A phenylalanine lay on one of the strands of the target, a DUF6503 family protein from Flavobacteriaceae, offering a flat, nonpolar ring among many threonines and glutamines. This face, together with its adjoining loops, was the site for a 124-residue nanobody. All structures and outcomes described here came from computation, and none was measured in the laboratory.

Target sequence: MKKSILLLFILFTTNYSFSQEITGQELLEKAIQYHDPNGNWETFNSTFFVTMKTPNKPDRYSTIKIDLPNQYFQVQATQDKKITNYILDKGKCEILFNGKTPTEKEQKENSLNCDRANLYKNYYV

Starting nanobody: QVQLQESGGGLVQAGGSLRLSCATSTHINHIAAMAWFRQAPGKEREFVAVLRRSGDSTDYANSVKNRFTISRDNAKNTVYLQMNSLKPEDTAVYYCAAPVFITDSLRESSFDNWGQGTQVTVSS

Structure prediction before any mutation:
């Protein structure tokens, strides 16, 4: 499954405008080396902070937890006075807005959905 | 790991005031909530006050309501506990605490990072 996703992504992004000789297996191996040069990524369990500064927008303060042995990912993002949590726990998605289950209106207004939770996971993991 | 350090404790007469400070090692906007707990000799640690990052939400233990005020100073990465009209029963070690992630729970088990504590002694 990951190989197929990586191959599709490479094919779409390169779209034959460029010569690409990297297979999906090779790309996966290079990404693993980038994140885990000593082969320890499978046991990675850490919590860290990211601050994103964007011109003309409030700073976004994120706390990210990655616990690969337990298949757990969480990002808490604070921007302005909104706190959003995206949780992926053994494939189960949960979203909190200001610490509570968001209403349907809050979900739409703030784009709170599990596709976004997976986008954050793929970005940090 | 968030490091928390309390200061401002001391000896004060009943009816007096103290302001406790809790400094954080990370930018305070990464911290979803900051709470104060206290532990008197021979007792379990108990909740005192919490300030949530949403900016609008504070809660207080009934025993300190209207006497204590929790606040923050973002520029100094510091949370304060202003304690007024102090009573001998307020004598305790005061701890600041923060969860890694937002929580509505006031139980100490929901808080992951703790300071070393600062002693407050209120004499009669």
């Amino acid at each position: 499954m990951k190989k197929s996703i990586l191959l599709l992504f490479i094919l779409f992004t390169t779209n034959y405008s460029f010569s690409q000789e990297i297979t999906g297996q090779e790309l996966l191996e290079k990404a693993i080396q980038y994140h885990d040069p000593n082969g320890n990524w499978e046991t990675f369990n850490s919590t860290f902070f990211v601050t994103m500064k964007t011109p003309n927008k409030p700073d976004r303060y994120s706390t990210i937890k990655i616990d690969l042995p337990n298949q757990y990912f969480q990002v808490q993002a604070t921007q302005d006075k909104k706190i959003t949590n995206y949780i992926l726990d053994k494939g189960k998605c949960e979203i909190l807005f200001n610490g509570k289950t968001p209403t349907e209106k809050e979900q739409k207004e703030n784009s709170l959905n599990c596709d976004r939770a997976n986008l954050y996971k793929n970005y940090y993991v | 790991q968030v490091q928390l350090q309390e200061s401002g404790g001391g000896l004060v007469q009943a009816g007096g005031s103290l302001r406790l400070s809790c400094a954080t090692s990370t930018h305070i906007n990464h911290i979803a909530a900051m709470a104060w707990f206290r532990q008197a000799p021979g007792k379990e640690r108990e909740f005192v006050a919490v300030l949530r990052r949403s900016g609008d939400s504070t809660d207080y233990a009934n025993s300190v309501k209207n006497r204590f005020t929790i606040s923050r100073d973002n520029a100094k990465n510091t949370v304060y506990l202003q304690m007024n009209s102090l009573k001998p029963e307020d004598t305790a070690v005061y701890y600041c605490a923060a969860p890694v992630f937002i929580t509505d729970s006031l139980r100490e088990s929901s808080f992951d990072n703790w300071g070393q504590g600062t002693q407050v002694t209120v004499s009669s």

Residues are numbered sequentially along each chain, not by an antibody scheme. At the start, the nanobody's framework Val2 rested on that ring, target Phe49. In CDR1, His27 and Asn29 lay against target Tyr61, and His30 reached both aromatic residues. Arg53 of CDR2 leaned on target Thr78 and Ile83, while Phe101 and Ile102 of CDR3 met the strands around target Gln76. Each swap was made in the best design so far, called the working design.

For the Ile102→Asp variant, the predicted interface with the target was worse. The CDR3 isoleucine had nestled against target Ile83, Asn98 and Gly99, with its backbone hydrogen-bonded to Gln76. The variant could not be placed reliably, so its contacts were unknown, but burying a charge beside an isoleucine would plausibly be costly. Ile102 was retained.

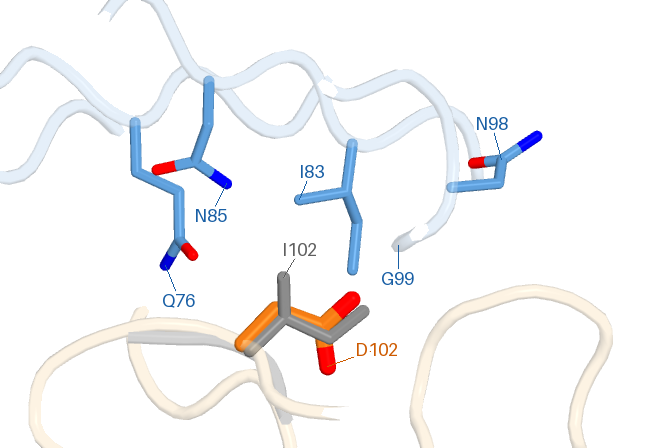
Ile102→Asp near target Gln76, Ile83, Asn98 and Gly99, with the old side chain in gray, the new one in orange and target residues in blue. In every panel, a dashed line is a polar contact in that particular model; the text counts only contacts that most of the models share.

When Val100→Ala was made, recognition of the target was expected to deteriorate. This CDR3 valine had only grazed target Thr47, Thr63 and Gln76, and the alanine design had no dependable bound structure. Such light contacts hardly explained the loss; the larger side chain may have helped shape the loop. Valine stayed.

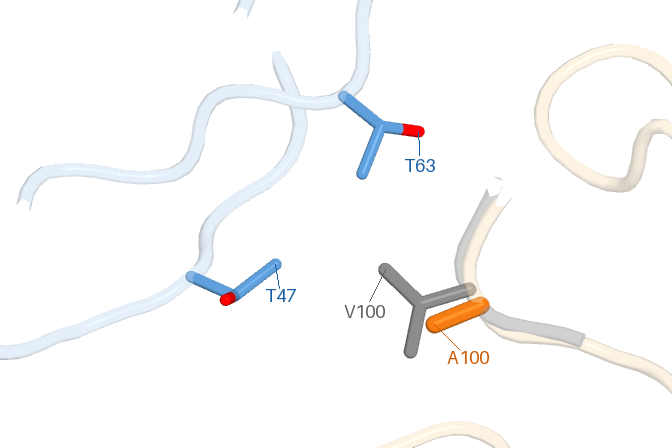
Val100→Ala beside target Thr47 and Thr63.

With His30→Met in CDR1, predicted affinity fell sharply. The histidine had fitted against target Phe49, Tyr61 and Ser62 while hydrogen-bonding to Thr51 and the backbone of Val50. Methionine can fill space but lacks the ring's polar nitrogens, a likely reason for the decline, although its binding position remained uncertain. The swap was dropped.

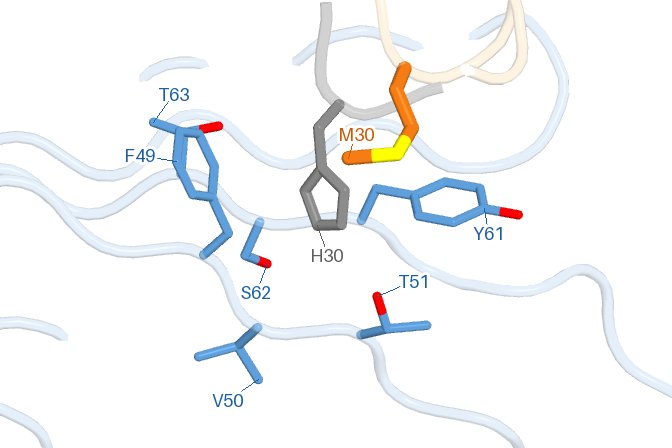
His30→Met among target Phe49, Val50, Thr51, Tyr61, Ser62 and Thr63.

The binder bearing Asp56→Asn was predicted to hold the target less well than the working design. This CDR2 aspartate had just brushed target Lys81, and no trustworthy placement emerged for the variant. Asparagine keeps the size but removes the charge, which suggested that attraction to the lysine mattered even without close contact. The starting sequence remained the working design.

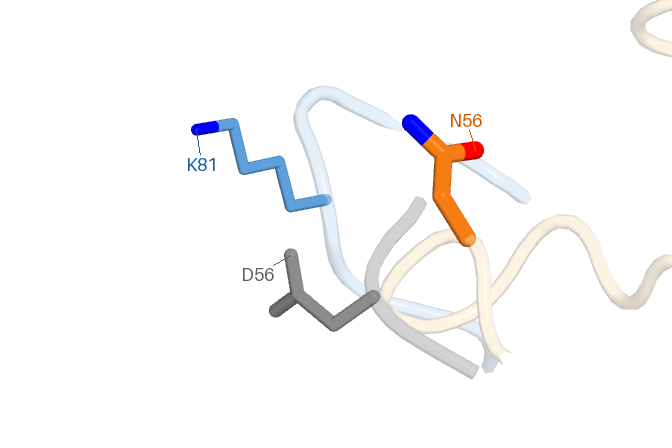
Asp56→Asn near target Lys81.

In the Arg53→Trp variant, modelled recognition of the target was better. The CDR2 arginine had lain on target Thr78 and Ile83, whereas the tryptophan made only glancing contact with Lys81. The new contacts appeared in CDR1: Thr26 settled on target Phe49, His27 hydrogen-bonded to Tyr61, and the Asn29 backbone bonded to Thr78. The benefit therefore seemed indirect, perhaps a reseating of the nanobody once a positive charge near the lysine was gone. Trp53 was carried forward.

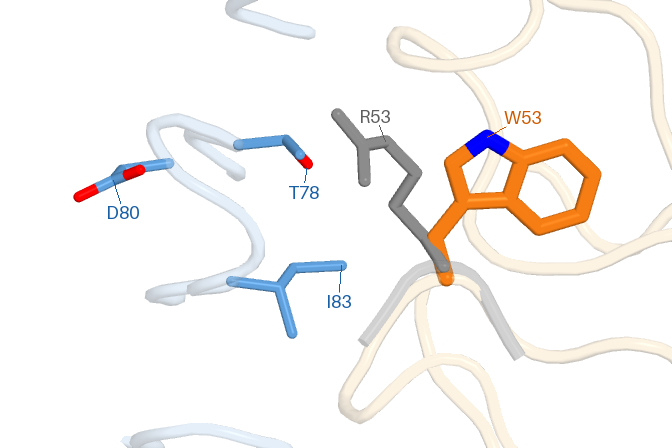
Arg53→Trp near target Thr78, Asp80 and Ile83.

What Ser54→Asp did to predicted binding was improve it greatly. The CDR2 serine had touched target Ile83 and hydrogen-bonded to Asn98; the aspartate lay against Lys81 instead. Neighbouring Trp53 now covered target Ile83 and Asn98 and formed a hydrogen bond to the Lys81 backbone. A negative charge drawn toward the lysine may have turned the loop so that the large indole ring could be put to use. This became the working design.

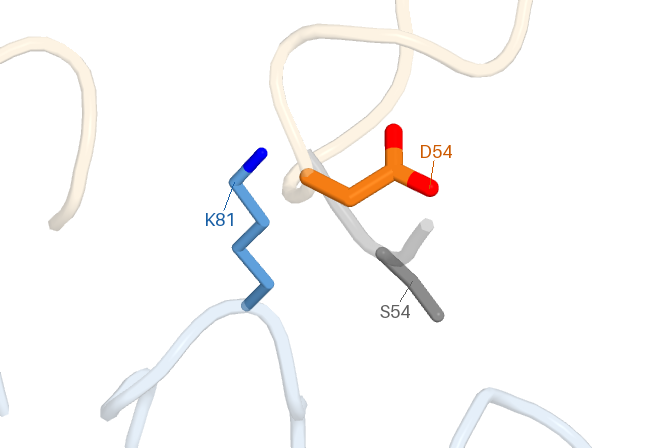
Ser54→Asp beside target Lys81, with the previous binder superimposed on the new pose.

For the Asp56→Gly variant, the computed interface was far weaker. In the working design, Asp56 had by now formed a salt bridge with target Lys81, and glycine made no lasting contact in its place. Trp53 also lost its bond to the Lys81 backbone and its contact with Asn98. As with asparagine, the charge was gone, and glycine's flexibility may have loosened CDR2 further. Asp56 was kept.

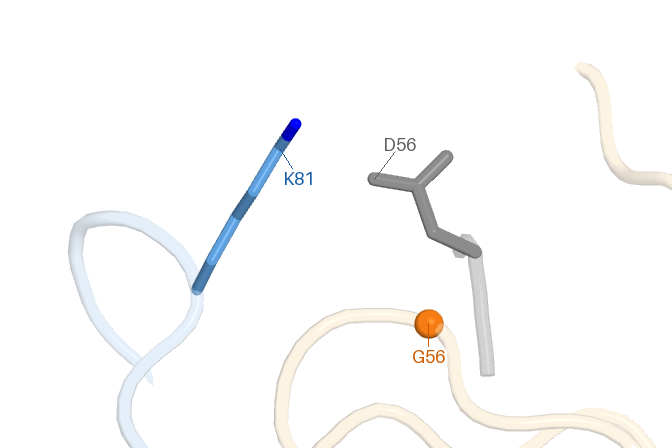
Asp56→Gly near target Lys81.

When Asp54→Tyr was made, recognition was predicted to deteriorate severely. The tyrosine left target Lys81 for Ile83 and Asn98, the patch that serine had once occupied. Trp53 in turn lost Asn98 and its hydrogen bond to the Lys81 backbone. The two large rings apparently competed for one surface, and the charge facing the lysine was sacrificed as well. The aspartate stayed.

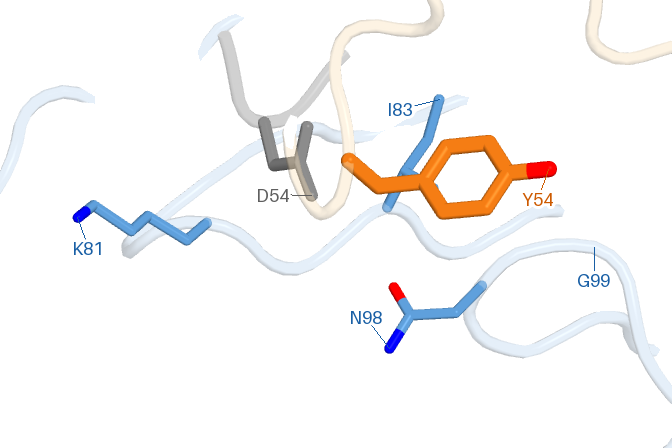
Asp54→Tyr with target Lys81, Ile83, Asn98 and Gly99.

With Val100→Gly, expected affinity dropped steeply. The valine's backbone had been hydrogen-bonded to target Gln76 in the working design, but glycine scarcely reached that residue. Phe101 lost target Thr47, and Trp53 gave up Asn98 and the Lys81 backbone bond. New contacts formed, from binder Ala32 to target Ile83, Arg52 to the Asn98 backbone and Trp53 to Thr78, yet did not compensate. Glycine has the backbone groups needed for the lost Gln76 bond, so the side chain probably served to hold CDR3 in position, consistent with the alanine result. The swap was discarded.

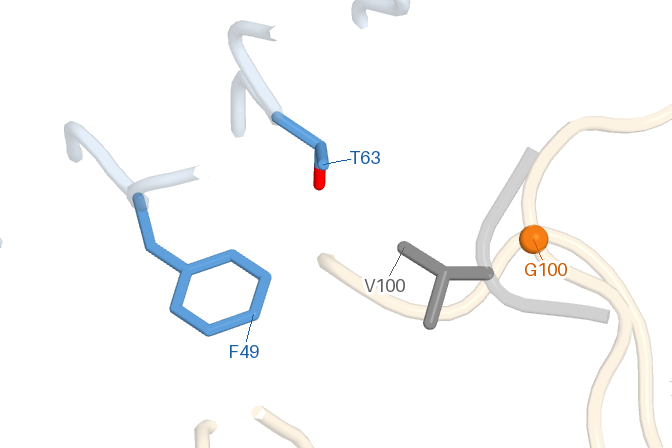
Val100→Gly beside target Phe49 and Thr63.

The binder bearing Thr26→Val was predicted to grip the target better than the working design. Both residues sat on target Phe49, but valine has a methyl group where threonine has a hydroxyl, and so probably suited the nonpolar ring better. Further along CDR1, His30 exchanged its hydrogen bond to the target's Val50 backbone for one to the Ser62 backbone, and came to rest against Val50. Val26 joined the working design.

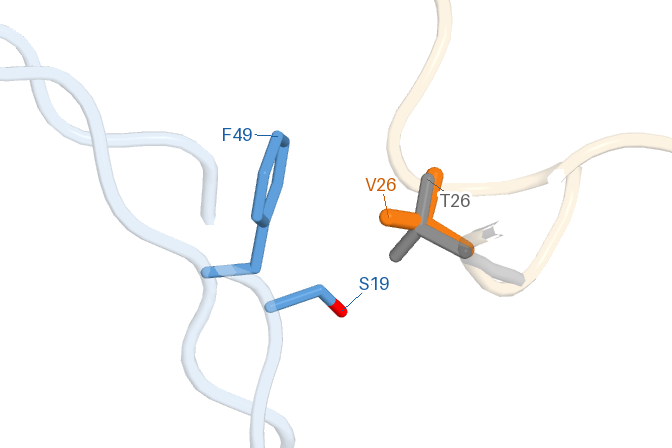
Thr26→Val with target Ser19 and Phe49.

In the Phe101→Leu variant, computed recognition was poorer. The CDR3 phenylalanine had spanned target Thr47, Thr63, Lys65, Gln74 and Gln76. Leucine kept all of these but Thr47, and the Ile102 backbone gained a hydrogen bond to target Gln74. A broad, flat ring seemed to cover this stretch of strands better than a smaller branched chain, even allowing for the added bond. Phe101 was retained.

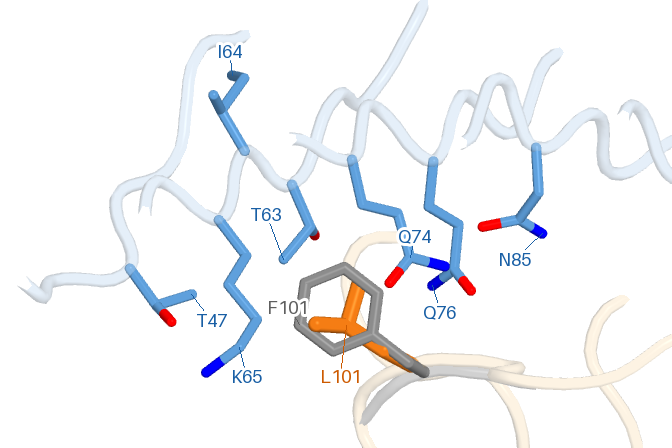
Phe101→Leu among target Thr47, Thr63, Lys65, Gln74 and Gln76.

What Val100→Ile did to predicted binding was essentially nothing. Isoleucine preserved the backbone hydrogen bond to target Gln76, and its extra carbon found no new partner. It presumably supported the loop as valine had, and the working design was left unchanged.

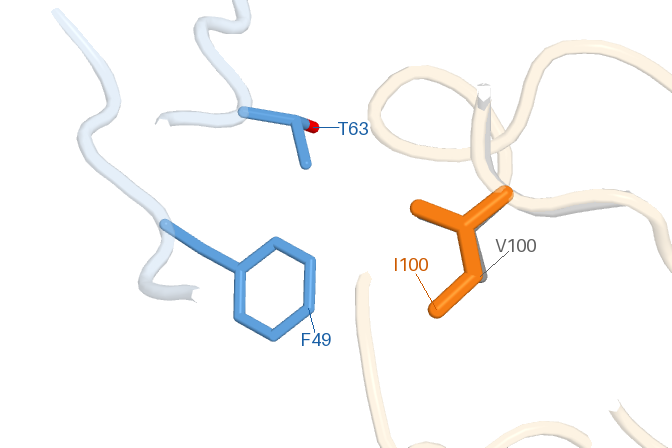
Val100→Ile beside target Phe49 and Thr63.

For the Val100→Leu variant, the modelled interface bound about as well as before. Leucine also kept the backbone bond to target Gln76 and additionally reached Phe49 and Thr63, without evident benefit. Across the swaps at this position, a side chain of at least valine's bulk appeared necessary, while further bulk earned nothing. Valine again stayed.

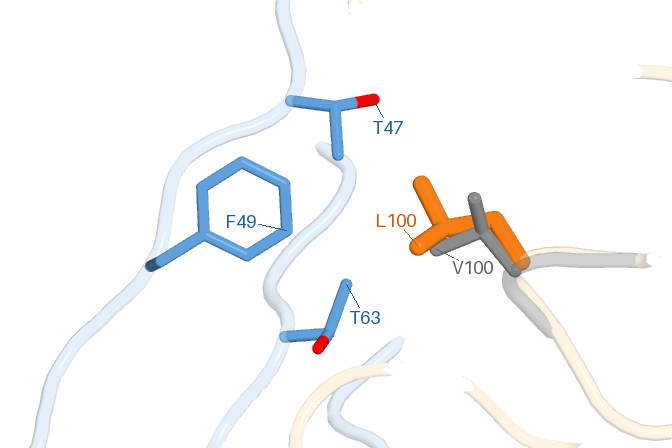
Val100→Leu with target Thr47, Phe49 and Thr63.

When His30→Met was made again, now in the current working design, recognition was expected to deteriorate. This time the methionine could be placed: it touched target Phe49, Thr51, Tyr61 and Ser62 and kept the backbone bond to Thr63. Missing were histidine's hydrogen bonds to Thr51 and the Ser62 backbone, along with its contact with Val50. This supported the inference that the position needed polar atoms as well as bulk. His30 remained.

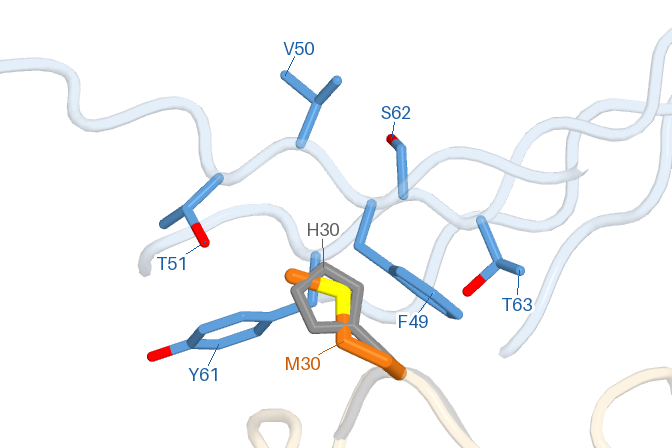
His30→Met in the later design, among target Phe49, Val50, Thr51, Tyr61, Ser62 and Thr63.

With Asp54→Glu, predicted affinity decreased. Glutamate carried the same charge but only skimmed target Lys81, against which aspartate had sat closely, and Trp53 lost its bond to that lysine's backbone. Charge alone was apparently insufficient, and the shorter side chain seemed to fit the loop's geometry better. Asp54 was kept.

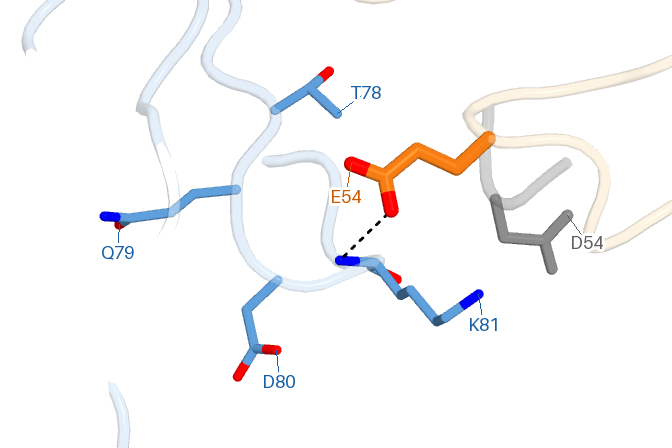
Asp54→Glu near target Thr78, Gln79, Asp80 and Lys81.

The binder bearing Val26→Pro was predicted to adhere less well than the working design. Proline still rested on target Phe49, but the adjacent His27 lost its hydrogen bond to target Tyr61. Proline's ring restricts the backbone and may have shifted CDR1 enough to offset the value of its nonpolar surface. The swap was not adopted.

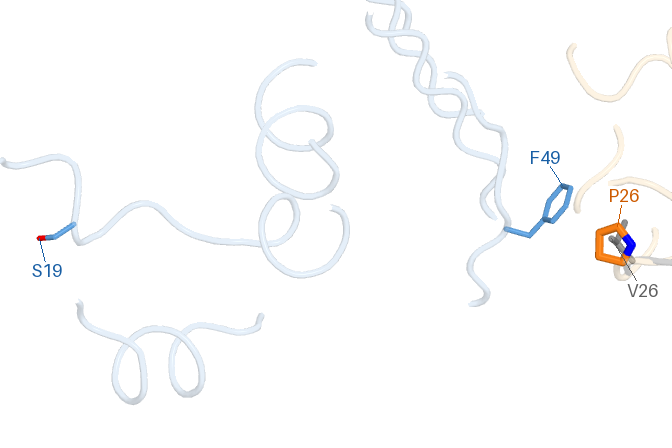
Val26→Pro with target Ser19 and Phe49.

The best design overall was thus Thr26→Val/Arg53→Trp/Ser54→Asp. It was predicted to bind far better than the starting nanobody, and its interface was modelled with confidence.

Final nanobody: QVQLQESGGGLVQAGGSLRLSCATSVHINHIAAMAWFRQAPGKEREFVAVLRWDGDSTDYANSVKNRFTISRDNAKNTVYLQMNSLKPEDTAVYYCAAPVFITDSLRESSFDNWGQGTQVTVSS

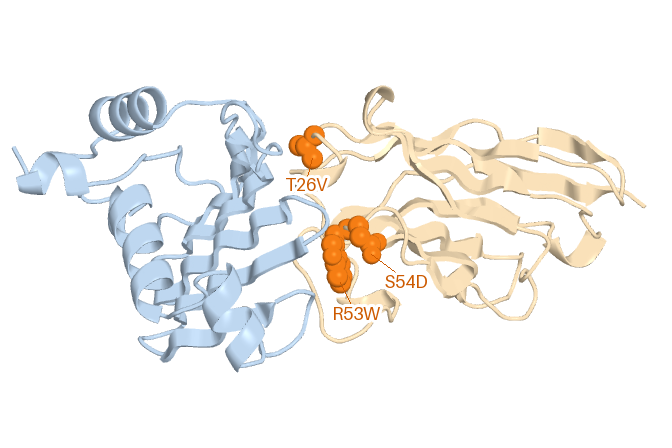
The final complex, with the target in pale blue, the nanobody in pale orange and the side chains that differ from the start as orange spheres.

The predictions favored a binder that engaged this target with all three loops. Around target Phe49 and Tyr61, they preferred a small, nonpolar valine at binder position 26 and a histidine at 30 that could both pack and hydrogen-bond. At target Lys81, they preferred short acidic side chains at 54 and 56, with tryptophan at 53 bonding to the lysine's backbone and covering Ile83 and Asn98. Around target Gln76, they favored valine, isoleucine or leucine at 100, an aromatic ring at 101 and a hydrophobic isoleucine at 102. The choices to avoid, on the same predictions, were proline at 26, methionine at 30, a longer or bulkier residue at 54, loss of the charge at 56, smaller side chains at 100 or 101, and an aspartate at 102.